# Fitting a minibinder to a DUF86 protein

A tryptophan on a loop stands out in this site, among helices rich in lysine and arginine. The target is a DUF86 domain-containing protein from the Parcubacteria group, possibly a single domain of it, and the binder has 70 residues.

Target sequence: MKTEIIEKKLEQIKVLLKELKGLLAKPFSLQGFGMIIIRAAERDFQLVVDTASDINMVIVAEKTGKIPENYWRAFSDLEELGIFDEKVLKQLIQASRLRNVLVHDYDFEEDFERFFNSAKFLLPAFDQYVKIIIKYINK

Starting binder: SIKEIIKFLRKLLRILSELIFVLMQAKEKKGGKEAKKIDKMIDIAAAAFDYVEELLEEAEKEEEEEEANQ

Predicted complex (target, then binder):
């Protein structure tokens, strides 16, 4: 297993999660610096999901011999490892769905408050993700 | 047009994502049989999201191929 690469990506996720938690701890606002905070949170959220997806692809490919056809199946394929609580895994998969919505939401009404609240709801699943992956690669 | 289909599919993904989040939040307030009913609704909405995402990927490929061939 390429644990050195995974460890570097986990450190990146920890930094992004710390920043994202700080952004999402602020009150939701569309005025003043509020939109800058929301845009930064969207970017950090996307980067957390994408960096975790990179880790997932390495693990799934090594464990199963299959290369996932797309980023989002890498989270779903983690189910075969049996290392995640069902609730945590479903929340991680939903985070990947939200990431896809953000990337495709080019021309339209984004519900910024819903993103803000959804990201806050999903954050604890990534704390668990980091802990579980660290334990997995240190076996 | 393929562009209008793509726009519609993107809207549908957003709506389905929002539905899944509302159901997940509602589940946290429930237990037993009600939580299991909400789980089934989540599974249906998630399957719909995943299917629409496949349709969107196919539509985006078709758009790219048409533009490349012109």
């Amino acid at each position: 297993m390429k644990t050195e690469i995974i460890e570097k990506k986990l450190e990146q996720i920890k930094v992004l999660l710390k920043e994202l938690k700080g952004l999402l701890a602020k009150p939701f606002s569309l005025q003043g610096f509020g939109m800058i905070i929301i845009r930064a949170a969207e970017r950090d959220f996307q980067l957390v999901v994408d960096t975790a997806s990179d880790i997932n692809m390495v693990i799934v490919a090594e464990k199963t011999g299959k290369i996932p056809e797309n980023y989002w199946r890498a989270f779903s394929d983690l189910e075969e490892l049996g290392i995640f609580d069902e609730k945590v895994l479903k929340q991680l998969i939903q985070a990947s769905r939200l990431r896809n919505v953000l990337v495709h939401d080019y021309d339209f009404e984004e519900d910024f408050e819903r993103f803000f609240n959804s990201a806050k709801f999903l954050l604890p699943a990534f704390d668990q993700y980091v802990k579980i992956i660290i334990k997995y690669i240190n076996k | 047009s393929i562009k209008e289909i793509i726009k519609f599919l993107r809207k549908l993904l957003r709506i389905l994502s929002e539905l899944i989040f509302v159901l997940m939040q509602a589940k946290e307030k429930k237990g037993g049989k009600e939580a299991k009913k909400i789980d089934k609704m989540i599974d249906i909405a998630a399957a719909a999201f995943d299917y629409v995402e496949e349709l969107l990927e196919e539509a985006e490929k078709e758009e790219e191929e048409e533009e490349a061939n012109q």

All structures and binding outcomes here are predictions from modelled interfaces, not measurements. Labels such as W72 denote target residues, while numbered positions belong to the binder. Each variant is compared with its parent, the best design so far.

## The helix bearing K90 and Q94

Does predicted affinity rise or fall with I to Q at position 20 and D to W at position 39? The isoleucine rests on Q94, and the aspartate grazes K90.

Prediction: It falls sharply. No reliable bound arrangement emerges, so contacts cannot show which mutation is responsible.

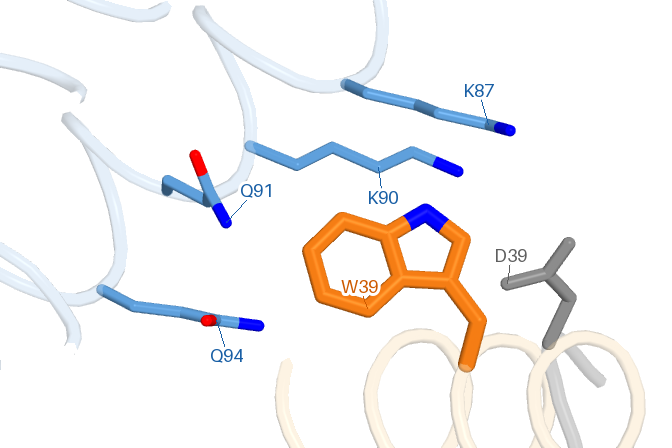
D to W at position 39 near K87, K90, Q91 and Q94, with the old side chain gray, the new one orange and target residues blue. Each close-up shows one of several predicted models, with close polar atoms joined by dashes; only those that persist from model to model count as bonds in the text.

What would you expect from E to W at position 28 and F to M at position 49? The glutamate pairs with K87 and touches F121; the phenylalanine covers R97 and V101.

Prediction: Expect much weaker binding. The model cannot place this variant confidently. Losing the charge opposite K87 may contribute.

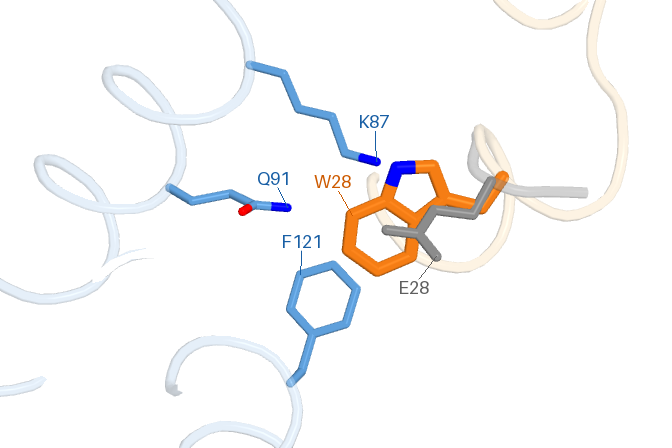
E to W at position 28, laid onto the parent's pose beside K87, Q91 and F121.

## Around W72, R97 and H104

Is the binder modelled as a weaker or stronger partner with E to Y at position 18 and E to F at position 53? The first glutamate lies against R114, near the like-charged D111; the second hydrogen-bonds to W72 and N100.

Prediction: Stronger, it appears, and this becomes the parent. Tyrosine keeps the R114 contact, phenylalanine nestles against W72, N100 and H104, and the arginine at position 14 gains a salt bridge to D111. Both relief of repulsion and aromatic packing could help.

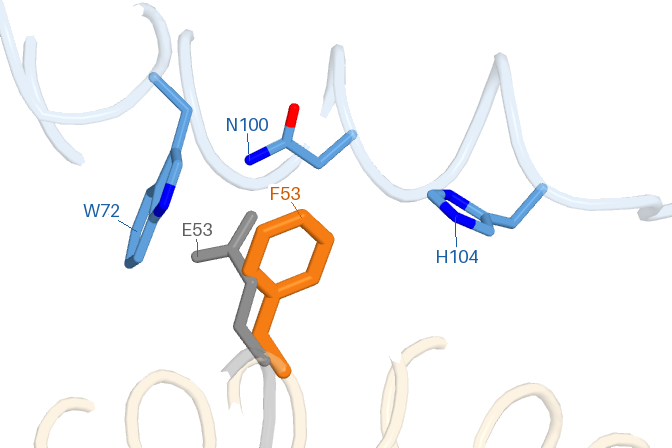
E to F at position 53, with W72, N100 and H104.

Is predicted binding preserved with S to H at position 17 and D to N at position 50? The serine hydrogen-bonds to Q94; the aspartate touches W72 and pairs with R97.

Prediction: No, it is greatly reduced, with no dependable docking. Histidine may crowd the serine's niche, and neutral asparagine cannot form a salt bridge.

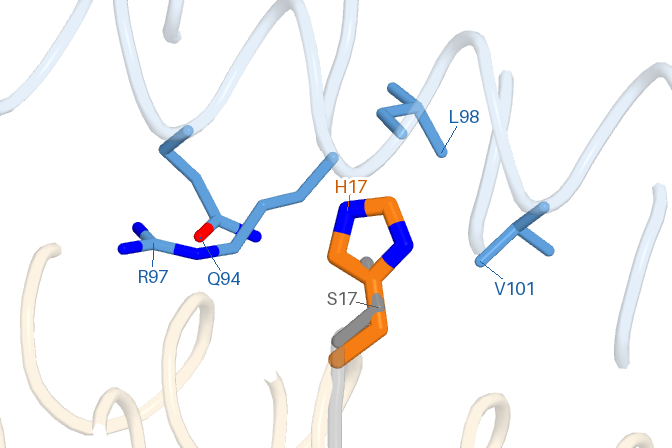
S to H at position 17, laid onto the parent's pose near Q94, R97, L98 and V101.

Does modelled affinity rise or fall with D to Q at position 43 and D to N at position 50? These aspartates pair with K90 and R97, respectively.

Prediction: It falls steeply, and the binder's placement is uncertain. Neutralizing acids that face a positive surface is a plausible cause.

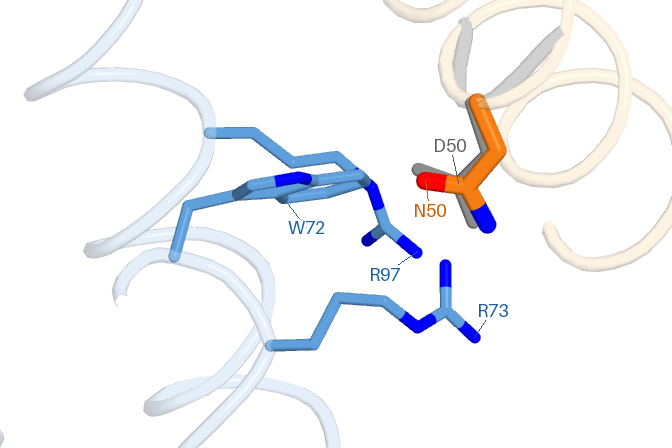
D to N at position 50, laid onto the parent's pose near W72, R73 and R97.

What would you expect from F to Y at position 21 and E to V at position 60? The ring sits on N117, S118 and F121; the glutamate hydrogen-bonds to H104.

Prediction: Expect roughly unchanged binding, so the parent stays. Tyrosine keeps the same neighbors, while valine makes no lasting contact, suggesting that this hydrogen bond is dispensable.

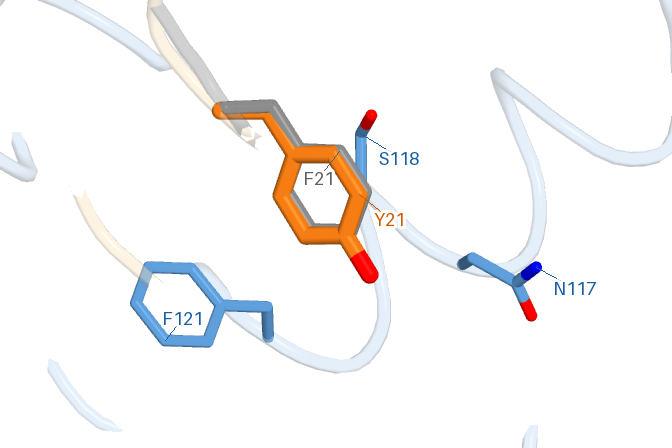
F to Y at position 21, with N117, S118 and F121.

## The R114 side

Is the binder modelled as weaker or stronger with I to E at position 15 and A to G at position 46? The isoleucine has no lasting target contact, and the alanine just brushes R97.

Prediction: Stronger, it appears, and both mutations are carried forward. Glutamate forms a salt bridge with R114, while glycine still only brushes R97. The new charge pair is the likelier explanation, though it is not isolated.

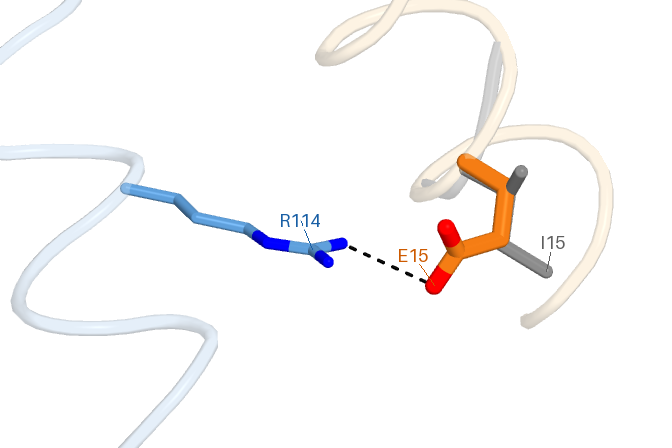
I to E at position 15, with R114.

Is predicted binding preserved with Y to R at position 18 and I to L at position 20? The old residues lie against R114 and Q94, respectively.

Prediction: No, it drops greatly. Both contacts persist, but arginine puts positive charge beside R114. Position 15 loses its salt bridge and position 17 its backbone hydrogen bond to Q94, so repulsion may be unsettling this helix.

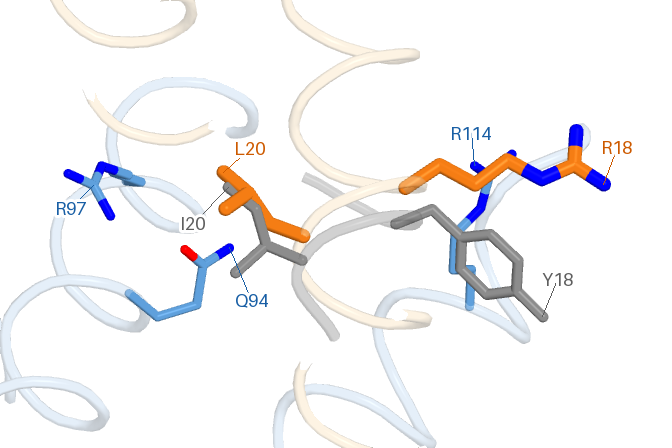
Y to R at position 18 and I to L at position 20, with Q94, R97 and R114.

Does computed affinity rise or fall with E to M at position 15 and F to D at position 49? The glutamate pairs with R114; the ring covers R97 and V101.

Prediction: It falls sharply. Methionine finds no steady partner, and aspartate touches R97 but not V101. Either lost contact could matter on this evidence.

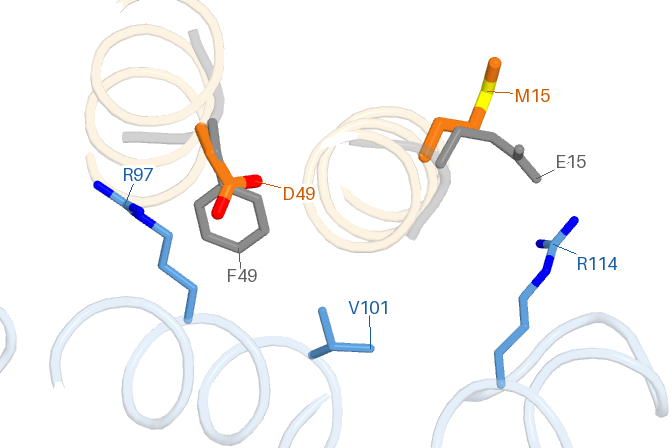
E to M at position 15 and F to D at position 49, with R97, V101 and R114.

What would you expect from F to M at position 21 and E to R at position 54? The ring meets N117, S118 and F121; the glutamate pairs with R73.

Prediction: Expect about the same binding, and the parent stays. Methionine keeps S118 and F121 and trades N117 for Q94 and L122. Arginine brings like charge near R73, so either that salt bridge matters little or the repacking compensates.

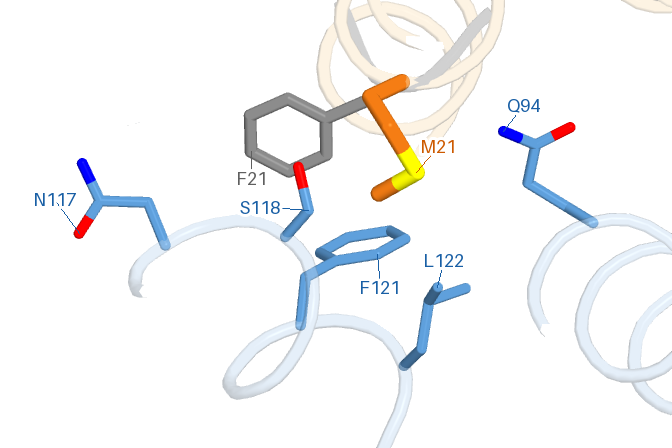
F to M at position 21, with Q94, N117, S118, F121 and L122.

## Along R97 and toward F121

Is the binder modelled as weaker or stronger with D to E at position 43 and F to Y at position 49? The aspartate pairs with K90; the ring covers R97 and V101.

Prediction: Weaker, it appears. Tyrosine hydrogen-bonds to the R97 backbone but leaves V101, and glutamate loses K90. That salt bridge may depend on side-chain length as well as charge.

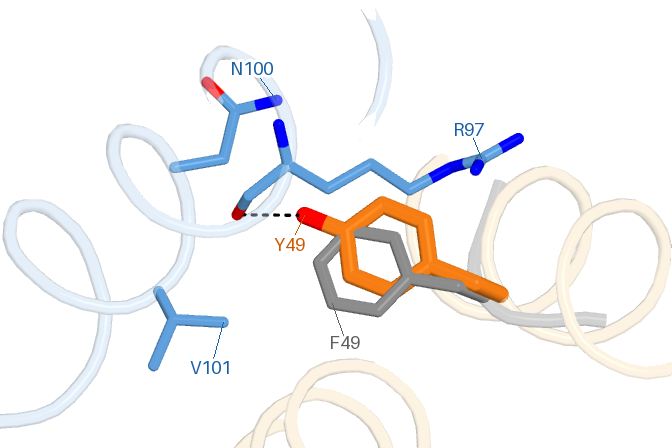
F to Y at position 49, with R97, N100 and V101.

Is predicted binding preserved with G to L at position 46 and E to L at position 60? The glycine skims R97; the glutamate hydrogen-bonds to H104.

Prediction: No, it is much reduced. The first leucine presses on R97, and the second scarcely reaches H104. Since the variant with valine at position 60 held up, crowding at position 46 is the stronger suspect.

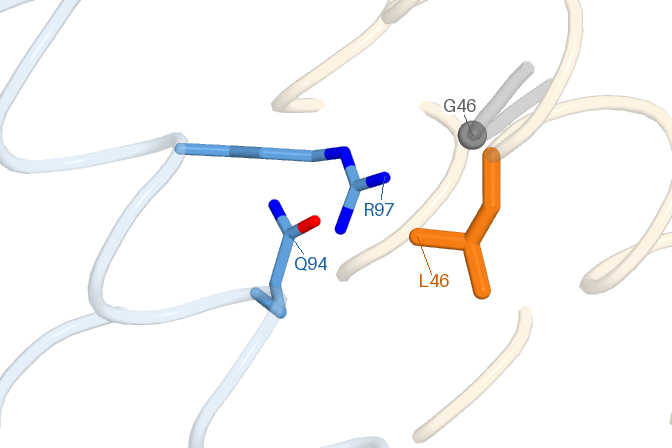
G to L at position 46, with Q94 and R97.

Does modelled affinity rise or fall with E to Y at position 28 and D to E at position 50? The old acids pair with K87 and R97, and the first also touches F121.

Prediction: It falls. Tyrosine lies against K87 and F121 and hydrogen-bonds to Q91, while the longer acid switches to R73, which position 54 loses. The new contacts apparently cannot replace the original salt bridges.

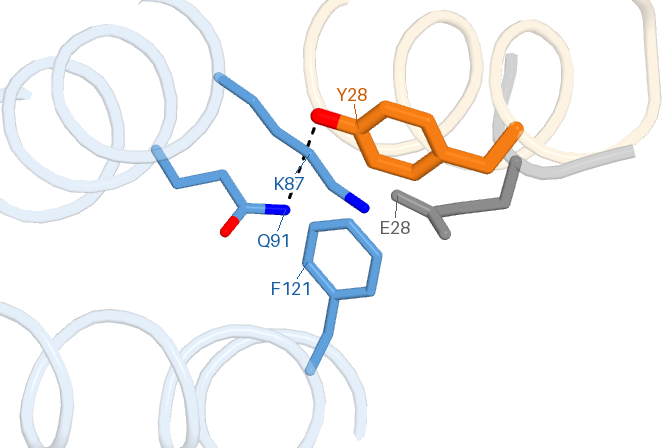
E to Y at position 28, with K87, Q91 and F121.

What would you expect from E to Y at position 28 and F to P at position 49? The parent's residues there meet K87 and F121, and R97 and V101, respectively.

Prediction: Expect far weaker binding. Tyrosine again gives up the K87 salt bridge, and proline touches only R97. Proline may also distort the binder's second helix.

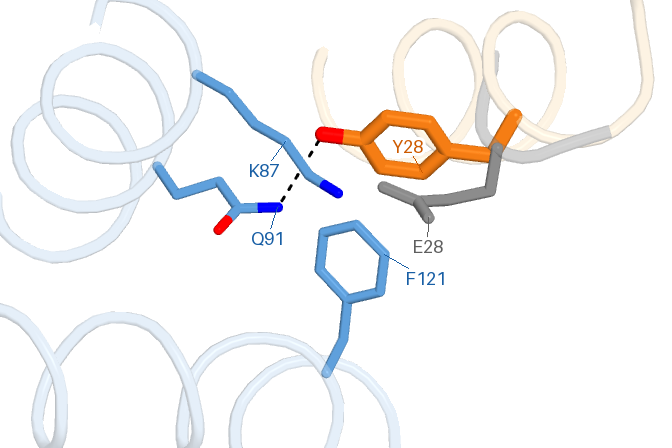
E to Y at position 28, shown for the proline-containing variant with K87, Q91 and F121.

Is the binder modelled as weaker or stronger with F to M at position 21 and F to D at position 49? The first ring meets N117, S118 and F121, the second R97 and V101.

Prediction: Apparently neither, so the parent stays. Methionine again reaches Q94 and L122, and aspartate touches R97. A ring at position 49 thus seems optional, pointing to position 15 as the likelier problem in the earlier variant with this aspartate.

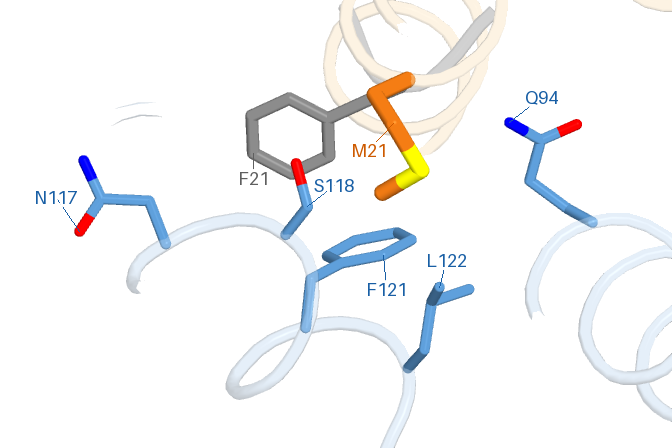
F to M at position 21, with Q94, N117, S118, F121 and L122.

## From K90 across to H104

Is predicted binding preserved with Y to E at position 18 and M to W at position 24? The tyrosine rests on R114; the methionine sits among K90, Q91, Q94 and F121.

Prediction: No, it is reduced. Both replacements keep those neighbors, but position 28 loses K87, position 25 loses F121 and position 17 loses its backbone hydrogen bond to Q94. Tryptophan may wedge the helix away, though the restored glutamate could also contribute.

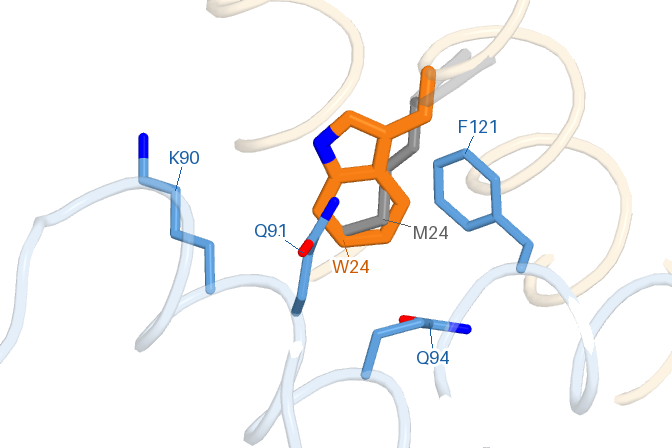
M to W at position 24, with K90, Q91, Q94 and F121.

Does computed affinity rise or fall with D to I at position 39 and D to E at position 50? In this parent, the aspartates pair with K90 and R97, respectively.

Prediction: It falls steeply, with no trustworthy bound model. Removing one acid and lengthening the other may disrupt both pairings.

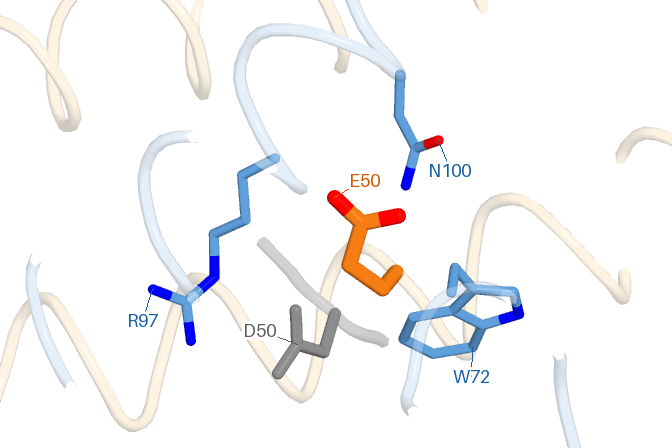
D to E at position 50, laid onto the parent's pose near W72, R97 and N100.

What would you expect from L to H at position 13 and F to L at position 53? The leucine grazes V101; the ring contacts W72, N100 and H104.

Prediction: Expect weaker binding. Histidine reaches V101 and H104, while the new leucine keeps W72 and N100 but misses H104. A ring may fill this spot better, although histidine's polarity could also be a cost.

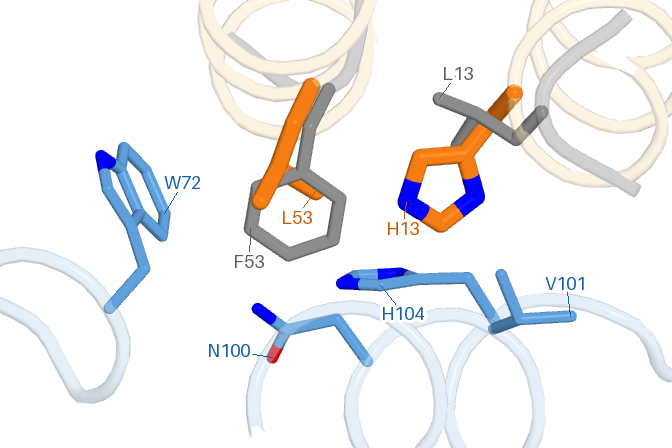
L to H at position 13 and F to L at position 53, with W72, N100, V101 and H104.

## The whole interface

The best design carries I to E at position 15, E to Y at position 18, A to G at position 46 and E to F at position 53. It is predicted to bind far better than the start, with a confidently modelled interface.

Final binder: SIKEIIKFLRKLLRELSYLIFVLMQAKEKKGGKEAKKIDKMIDIAGAAFDYVFELLEEAEKEEEEEEANQ

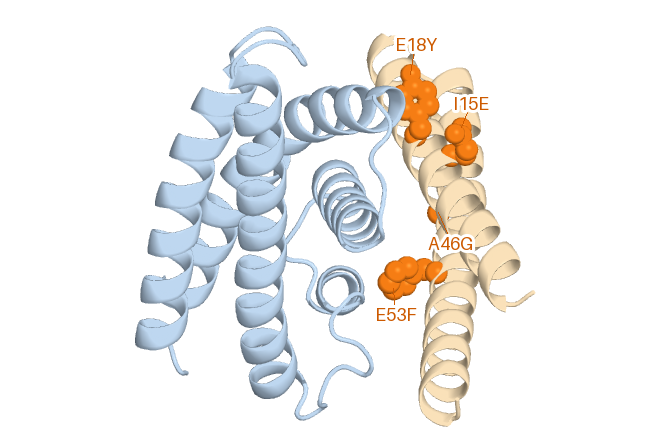
The final complex, with the target pale blue, the binder pale orange and side chains that differ from the start as orange spheres.

What does this target want? Mutations came in pairs, so individual preferences are inferences. The predictions favor acids facing its positive residues: glutamate at position 15 for R114 and position 28 for K87, and aspartate at positions 39 and 43 for K90 and position 50 for R97. They also favor tyrosine at position 18 against R114 and phenylalanine at position 53 among W72, N100 and H104. Around Q94, they favor keeping serine at position 17, isoleucine at position 20 and methionine at position 24.

Position 21 appears to accept phenylalanine, tyrosine or methionine, and positions 49, 54 and 60 allow some change. The predictions argue against positive charge at position 18, bulk at positions 17, 24 and 46, proline at position 49, and neutralizing or lengthening the aspartates at positions 43 and 50.